Redesigning a minibinder against the yeast-type HMG-box protein Nhp6

The target is non-histone chromosomal protein 6 (Nhp6), a small protein that binds and bends DNA. Its chemical problem is a mixed surface: greasy and aromatic residues (Y33, M34, A37, F53, W64) sit among many positive charges (K20, R28, R41, K58, K65). A binder has to cover the first group without wasting the second. Structures and binding effects here all come from computation; nothing was measured at the bench.

Target sequence: MPKAAAKSKTTGKVEKRRAKKDPNAPKRGLSAYMFFANEQRENVREENPGVSFGQVGKILGERWKALSDKQRAPYEAKAAADKKRYEDEKQAYNAEADEEESS

Starting minibinder: SREEALRRIVRLTRELARKVENGEFNEEYMKSLMEEVTDIDWDEELWEILIAFQAFYFAGGNREELRDLKEIARSYLEEKGIL

Modelled complex:
């Protein structure tokens, strides 16, 4: 009757919480700004030869703030798709661990 | 140098975390922070940390973006054996 005395298989929460440092764990998704900055970095460098990466970042930030919502939409779409990719990979990663117990 | 850049990144990330947790975060600090970030000797390997600082700045300094910045910076610093 005292079910509190039976602590059979409750230690399973440990195996997945450490996956952040697991090289096989899925990588988190990028934000819309990060997609924009990665795509536009080389254009800014070509237009401004000799400037540092810090200055390239500053220029990209100013351009990002100047974009309209319509101009940001493709990057928001990429971020949403990457978030879905991450969630799908995370779900498969967790399900694979559960499925192996039934084999 | 790369070592000097990494030392500055660690210091700024720790100070930023403390400011956010203590409620001392404000626009004057944000402007000062971004000036220091721009002055760091970034290179291609450090690029993702730079744009994570900027993403945090554009998000207005919320705690979820701070967590992302810390994870990106920590992952790189651990890979290089600094942490």
């Amino acid at each position: 009757m005292p079910k509190a005395a039976a602590k059979s298989k409750t230690t399973g929460k440990v195996e997945k919480r450490r996956a952040k440092k697991d090289p096989n764990a899925p990588k988190r998704g990028l934000s819309a700004y990060m997609f924009f900055a990665n795509e536009q970095r080389e254009n800014v460098r070509e237009e401004n030869p000799g400037v540092s990466f810090g200055q390239v970042g500053k220029i990209l930030g100013e351009r990002w703030k100047a974009l309209s919502d319509k101009q940001r939409a493709p990057y928001e779409a990429k971020a949403a798709a990457d978030k879905k990719r991450y969630e799908d990979e995370k779900q498969a990663y967790n399900a694979e661990a559960d499925e192996e117990e039934s084999s | 140098s790369r070592e000097e850049a990494l030392r500055r990144i660690v210091r700024l990330t720790r100070e930023l975390a403390r400011k956010v947790e203590n409620g001392e975060f404000n626009e004057e600090y944000m402007k000062s922070l971004m000036e220091e970030v721009t002055d760091i000797d970034w290179d291609e390997e450090l690029w993702e940390i730079l744009i994570a600082f900027q993403a945090f700045y554009f998000a207005g300094g919320n705690r979820e973006e701070l967590r992302d910045l810390k994870e990106i910076a920590r992952s790189y610093l651990e890979e290089k054996g600094i942490l």

In the starting model, the binder's helix 3 did most of the work. Its W47 lay over A37, R41, F53, V56, G57 and L60, I51 met M34 and A37, and F58 covered Y33, G61, W64 and K65. Q54 hydrogen-bonded to Y33 and to the backbone of G57, while E44 formed a salt bridge with R41. On helix 4, D68 paired with R28. Each trial below changed the best design so far.

1. The first trial made two neighboring replacements on helix 3, L50I and I51T. Together they were predicted to impair binding, so the starting design stayed the best design so far. L50 had only grazed the target's F53, G54 and G57, and I50 lost even that. I51 had sat firmly against M34 and A37, whereas T51 made only light contact there and with Y33. A likely reason is that threonine is smaller and more polar than isoleucine, a poor trade beside greasy residues.

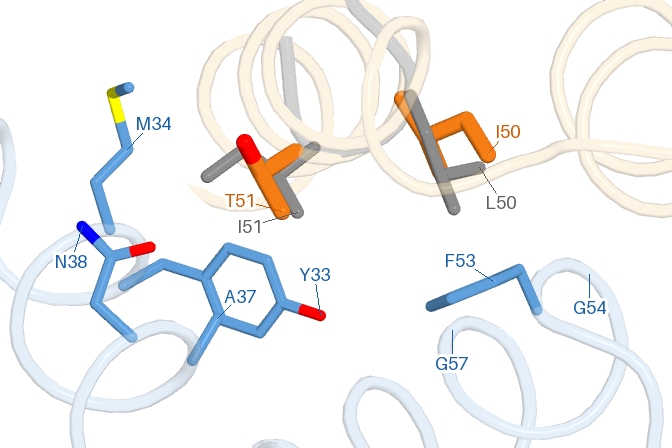
Close-up of L50I and I51T, with the old side chains in gray, the new ones in orange and target residues Y33, M34, A37, N38, F53, G54 and G57 in blue. Only one of the repeated predictions is pictured each time, with dashes for its possible hydrogen bonds; only those that persist from model to model count as bonds in the text.

2. Next came F58M at the far end of helix 3, with E71Q on helix 4. The modelled interaction was about as strong as before, and the pair was not carried forward. M58 kept every partner F58 had: Y33, G61, W64 and K65. Q71 moved closer to the target's R28, which E71 had only brushed. Methionine is also large and nonpolar, which probably explains why it could stand in for phenylalanine.

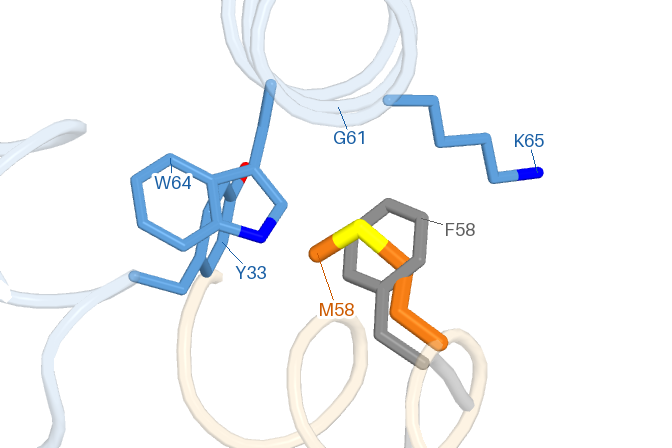
Close-up of F58M beside target residues Y33, G61, W64 and K65.

3. This trial paired T38N on helix 2 with A55R in the middle of helix 3. The modelled interaction got weaker, and the best design so far was kept. Position 38 touched nothing steadily before or after. A55 had rested on Y33; R55 left it for S31, and the binder's own R67 ended up near R28, positive beside positive. The bulk and charge of arginine may suit this spot poorly, though T38N was changed too.

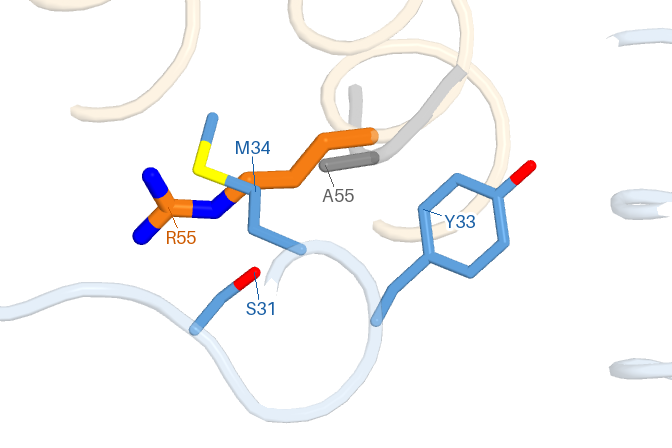
Close-up of A55R beside target residues S31, Y33 and M34.

4. Position 55 was tried again, as A55V, alongside W42F in the loop before helix 3. Predicted binding fell by a large margin, so neither replacement was kept. V55 still met Y33, and F42 still grazed F53 but no longer G54. The whole binder also shifted in the model. Those contacts alone don't explain so large a drop; one possibility is that even valine's modest extra bulk is unwelcome at 55.

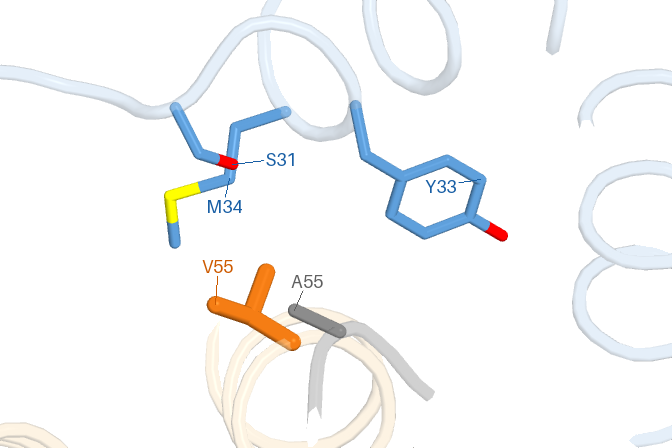
Close-up of A55V beside target residues S31, Y33 and M34.

5. Q54V and F58G were made together on helix 3. They were predicted to impair binding severely, and the best design so far was unchanged. Q54 had supplied hydrogen bonds to Y33 and the G57 backbone, and F58 its broad aromatic contact. The new model was too uncertain to say what replaced them. Valine's side chain cannot hydrogen-bond and glycine has almost no side chain, so losses at both sites are plausible, but the trial cannot divide the blame.

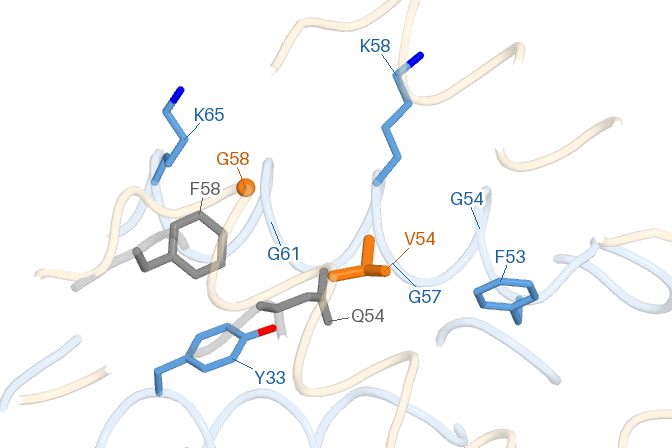
Close-up of Q54V and F58G beside target residues Y33, F53, G54, G57, K58, G61 and K65.

6. Here T38F on helix 2 was combined with I51L on helix 3. The modelled interaction got stronger, and this became the best design so far. T38 had made no steady contact, but F38 lay against the target's K58. L51 held the same neighbors as I51, M34 and A37. The new contact at 38 is the visible difference, perhaps because phenylalanine is large enough to reach the target, but the two effects were not separated.

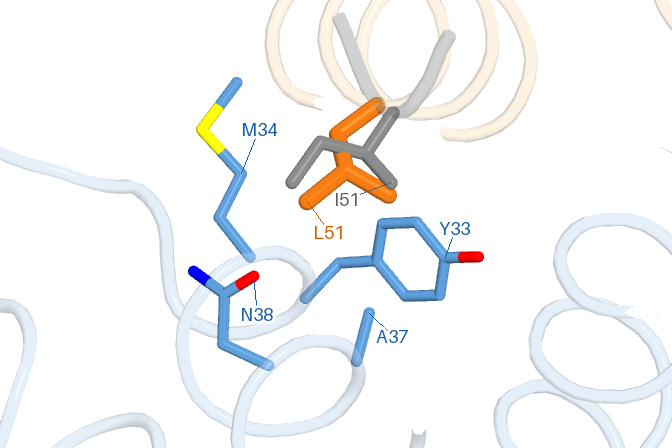
Close-up of I51L beside target residues Y33, M34, A37 and N38.

7. Building on that design, L50M was introduced on helix 3 with A59S near its end. The pair was predicted to improve binding and was carried forward. L50 had skimmed F53, G54 and G57; M50 settled against G57, while W47 gave up its own contact with that glycine. Position 59 touched nothing steadily in either form. Methionine's longer, flexible chain may fill this spot better, though A59S cannot be ruled out as a contributor.

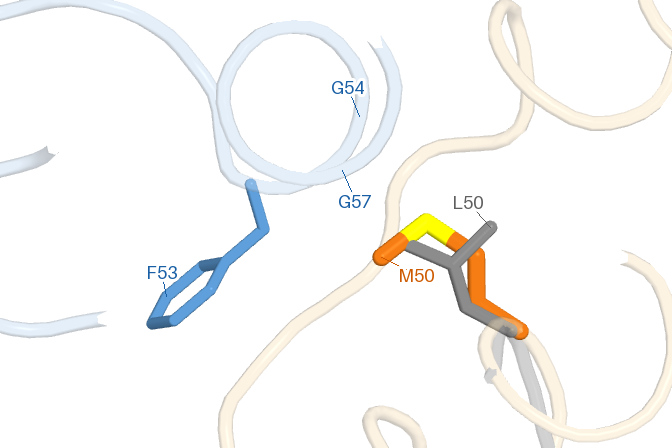
Close-up of L50M beside target residues F53, G54 and G57, with the old binder laid onto the new pose.

8. E44S, at the start of helix 3, was tried with K80M near the end of helix 4. The modelled interaction got weaker, and the best design so far stood. E44 had held R41 in a salt bridge; S44 only grazed R41 and F53. Position 80 had no steady contact either way. Serine is short and uncharged, so the lost attraction to arginine is the likeliest cause.

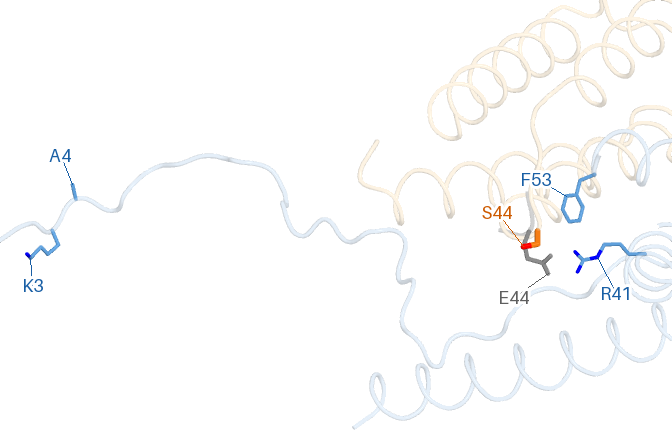
Close-up of E44S beside target residues K3, A4, R41 and F53.

9. Position 58 returned as F58I, with E64D on helix 4. Predicted binding was essentially level, and the replacements were not kept. I58 held on to Y33 and W64 but lost G61 and K65. Elsewhere, E44 gained contact with F53 and Q54 with G57, which may have made up the difference. Position 64 had no steady partner before or after.

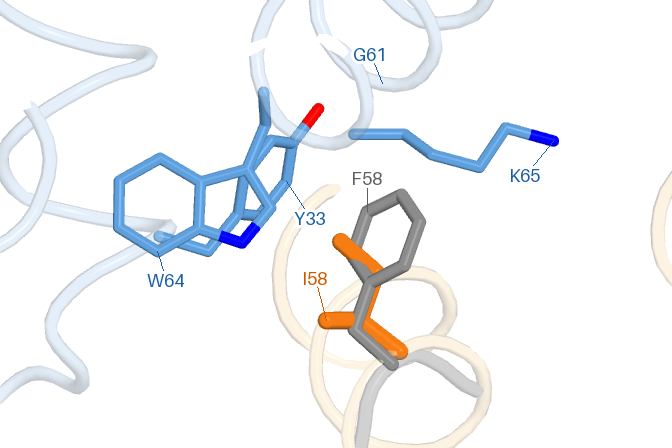
Close-up of F58I beside target residues Y33, G61, W64 and K65.

10. Two adjacent acids were altered, D43E in the loop and E44Q on helix 3. Predicted binding dropped sharply, and the best design so far remained in place. E43 grazed F53 just as D43 had. Q44 still lay against R41 and also F53, but the salt bridge was gone. Glutamine is nearly the size of glutamate without its charge, so charge seems to be what R41 rewards, with D43E as a possible accomplice.

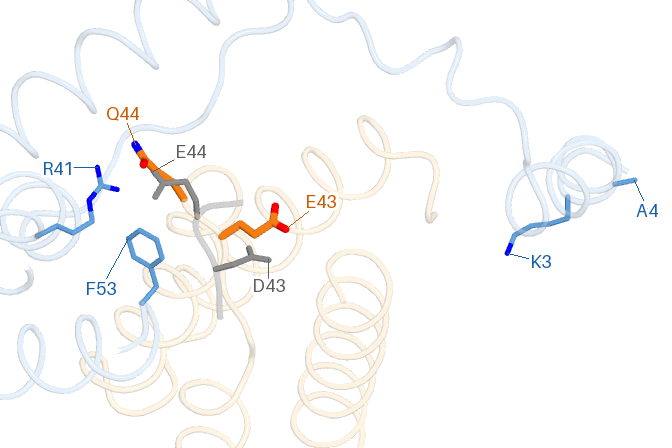
Close-up of D43E and E44Q beside target residues K3, A4, R41 and F53.

11. F38M on helix 2 was joined by E65D on helix 4. The modelled interaction barely changed, so the best design so far kept F38. M38 touched the same G57 and K58, and D65 grazed S31 as E65 had. W42 and E44 picked up contacts with G54 and F53 without a predicted gain. As large nonpolar side chains, methionine and phenylalanine appear interchangeable here.

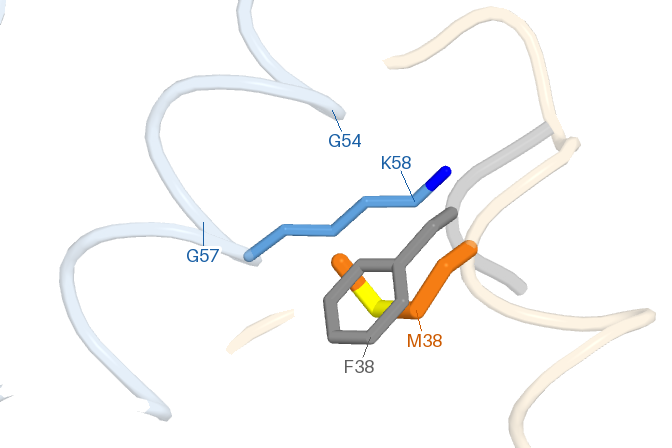
Close-up of F38M beside target residues G54, G57 and K58.

12. This trial combined F38H with Q54F. It was predicted to impair binding, and neither replacement was carried forward. H38 kept K58 but lost G57. F54 covered Y33 and G57, yet both hydrogen bonds of Q54 disappeared. W42 and E44 gained contacts around F53 and G54, but not enough to compensate. Phenylalanine's side chain cannot form ordinary hydrogen bonds, which may be the main cost.

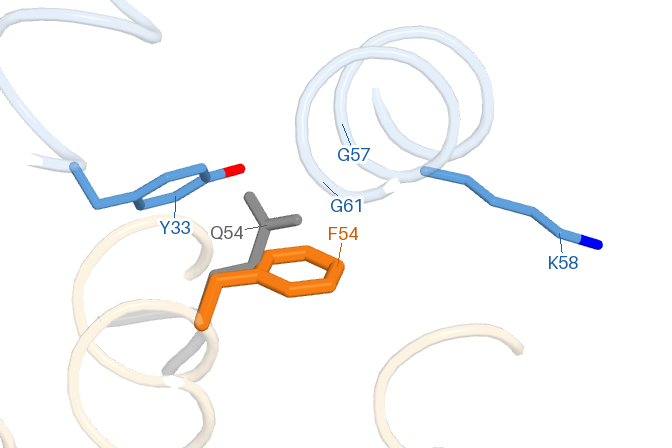
Close-up of Q54F beside target residues Y33, G57, K58 and G61.

13. Next, F38E was paired with E65Q. The modelled interaction got weaker, leaving the best design so far as it was. An acid near K58 might sound attractive, but E38 only skimmed that lysine, formed no salt bridge and lost G57. Q65 grazed S31 as before. Probably the greasy bulk of phenylalanine was worth more here than a negative charge.

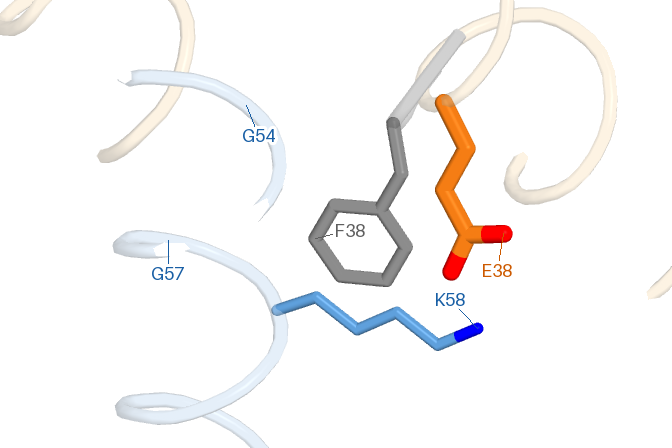
Close-up of F38E beside target residues G54, G57 and K58.

14. F38T and L51F were then tried together. Predicted binding worsened, and the best design so far was retained. T38 dropped G57 and K58 for G54. F51 reached further than L51, adding R41 and L60 to M34 and A37, but W47 lost its hydrogen bond to N38 and its contact with L60. The larger F51 may have crowded the tryptophan.

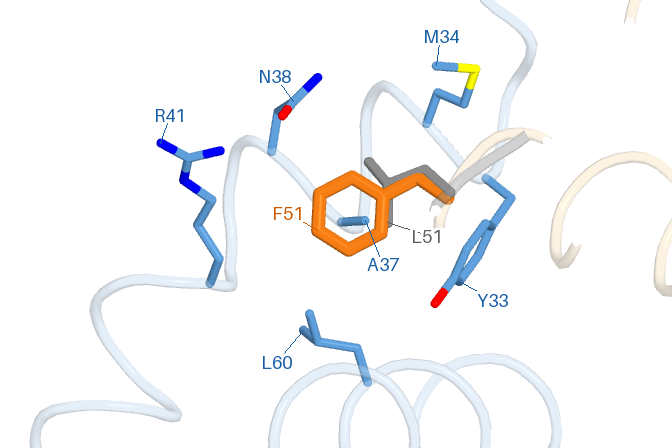
Close-up of L51F beside target residues Y33, M34, A37, N38, R41 and L60.

15. Two acids were replaced, E48Q on helix 3 and D68R on helix 4. The pair was predicted to improve binding and became the best design so far. E48 had only brushed L30 and M34; Q48 hydrogen-bonded to N38. D68 gave up its salt bridge with R28, but R68 spread over R28, L30 and S31 and hydrogen-bonded to the G29 backbone. Arginine's greater length probably outweighed the lost charge pairing, even with R74 now near K20, another like-charged neighbor.

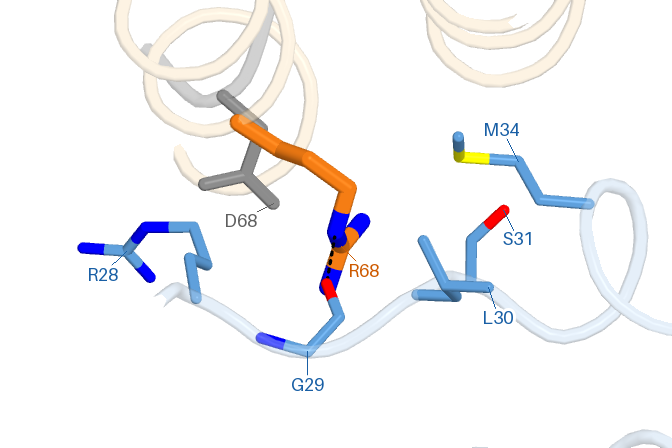
Close-up of D68R beside target residues R28, G29, L30, S31 and M34.

16. The last trial set W47F on helix 3 beside S75D on helix 4. The modelled interaction stayed about the same, and the replacements were not adopted. F47 kept R41, F53, V56 and L60 but lost the hydrogen bond to N38. D75 formed a salt bridge with K21, while L51 lost Y33. Retained aromatic contact may explain the small effect at 47, though the new salt bridge could have masked a loss.

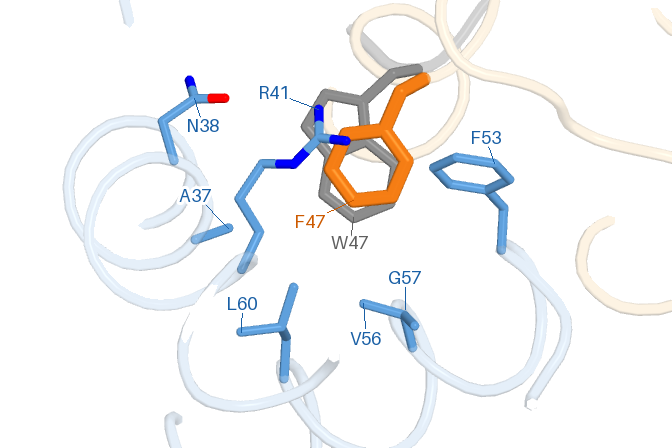
Close-up of W47F beside target residues A37, N38, R41, F53, V56, G57 and L60.

The overall best is therefore the design from trial 15, which carries T38F, E48Q, L50M, I51L, A59S and D68R. Its predicted binding is far stronger than that of the starting design.

Final minibinder: SREEALRRIVRLTRELARKVENGEFNEEYMKSLMEEVFDIDWDEELWQIMLAFQAFYFSGGNREELRRLKEIARSYLEEKGIL

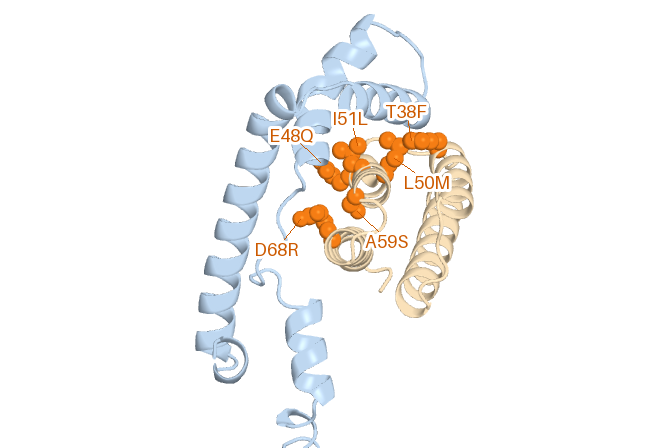
The whole final complex, with the target in pale blue, the binder in pale orange and the side chains that differ from the start as orange spheres.

What does this target want? The predictions favor a greasy helix 3 edged with a few well-placed polar groups. At 51, a mid-sized nonpolar side chain suits M34 and A37; threonine and phenylalanine both came with losses. Position 58 wants nonpolar bulk against Y33 and W64, whether phenylalanine, methionine or isoleucine, and 47 wants an aromatic. Position 38 favors large and nonpolar over polar or charged, and methionine looks good at 50. Keep 55 small, keep glutamine at 54 for its hydrogen bonds, and keep glutamate at 44 for R41.

Charge needs more care. Acids help where they actually pair with a base, as E44 does, but an acid merely placed near a lysine did not help at 38, and a long arginine at 68 did better than an aspartate beside R28. Most of these replacements were tested in pairs, so the lessons for single positions remain provisional.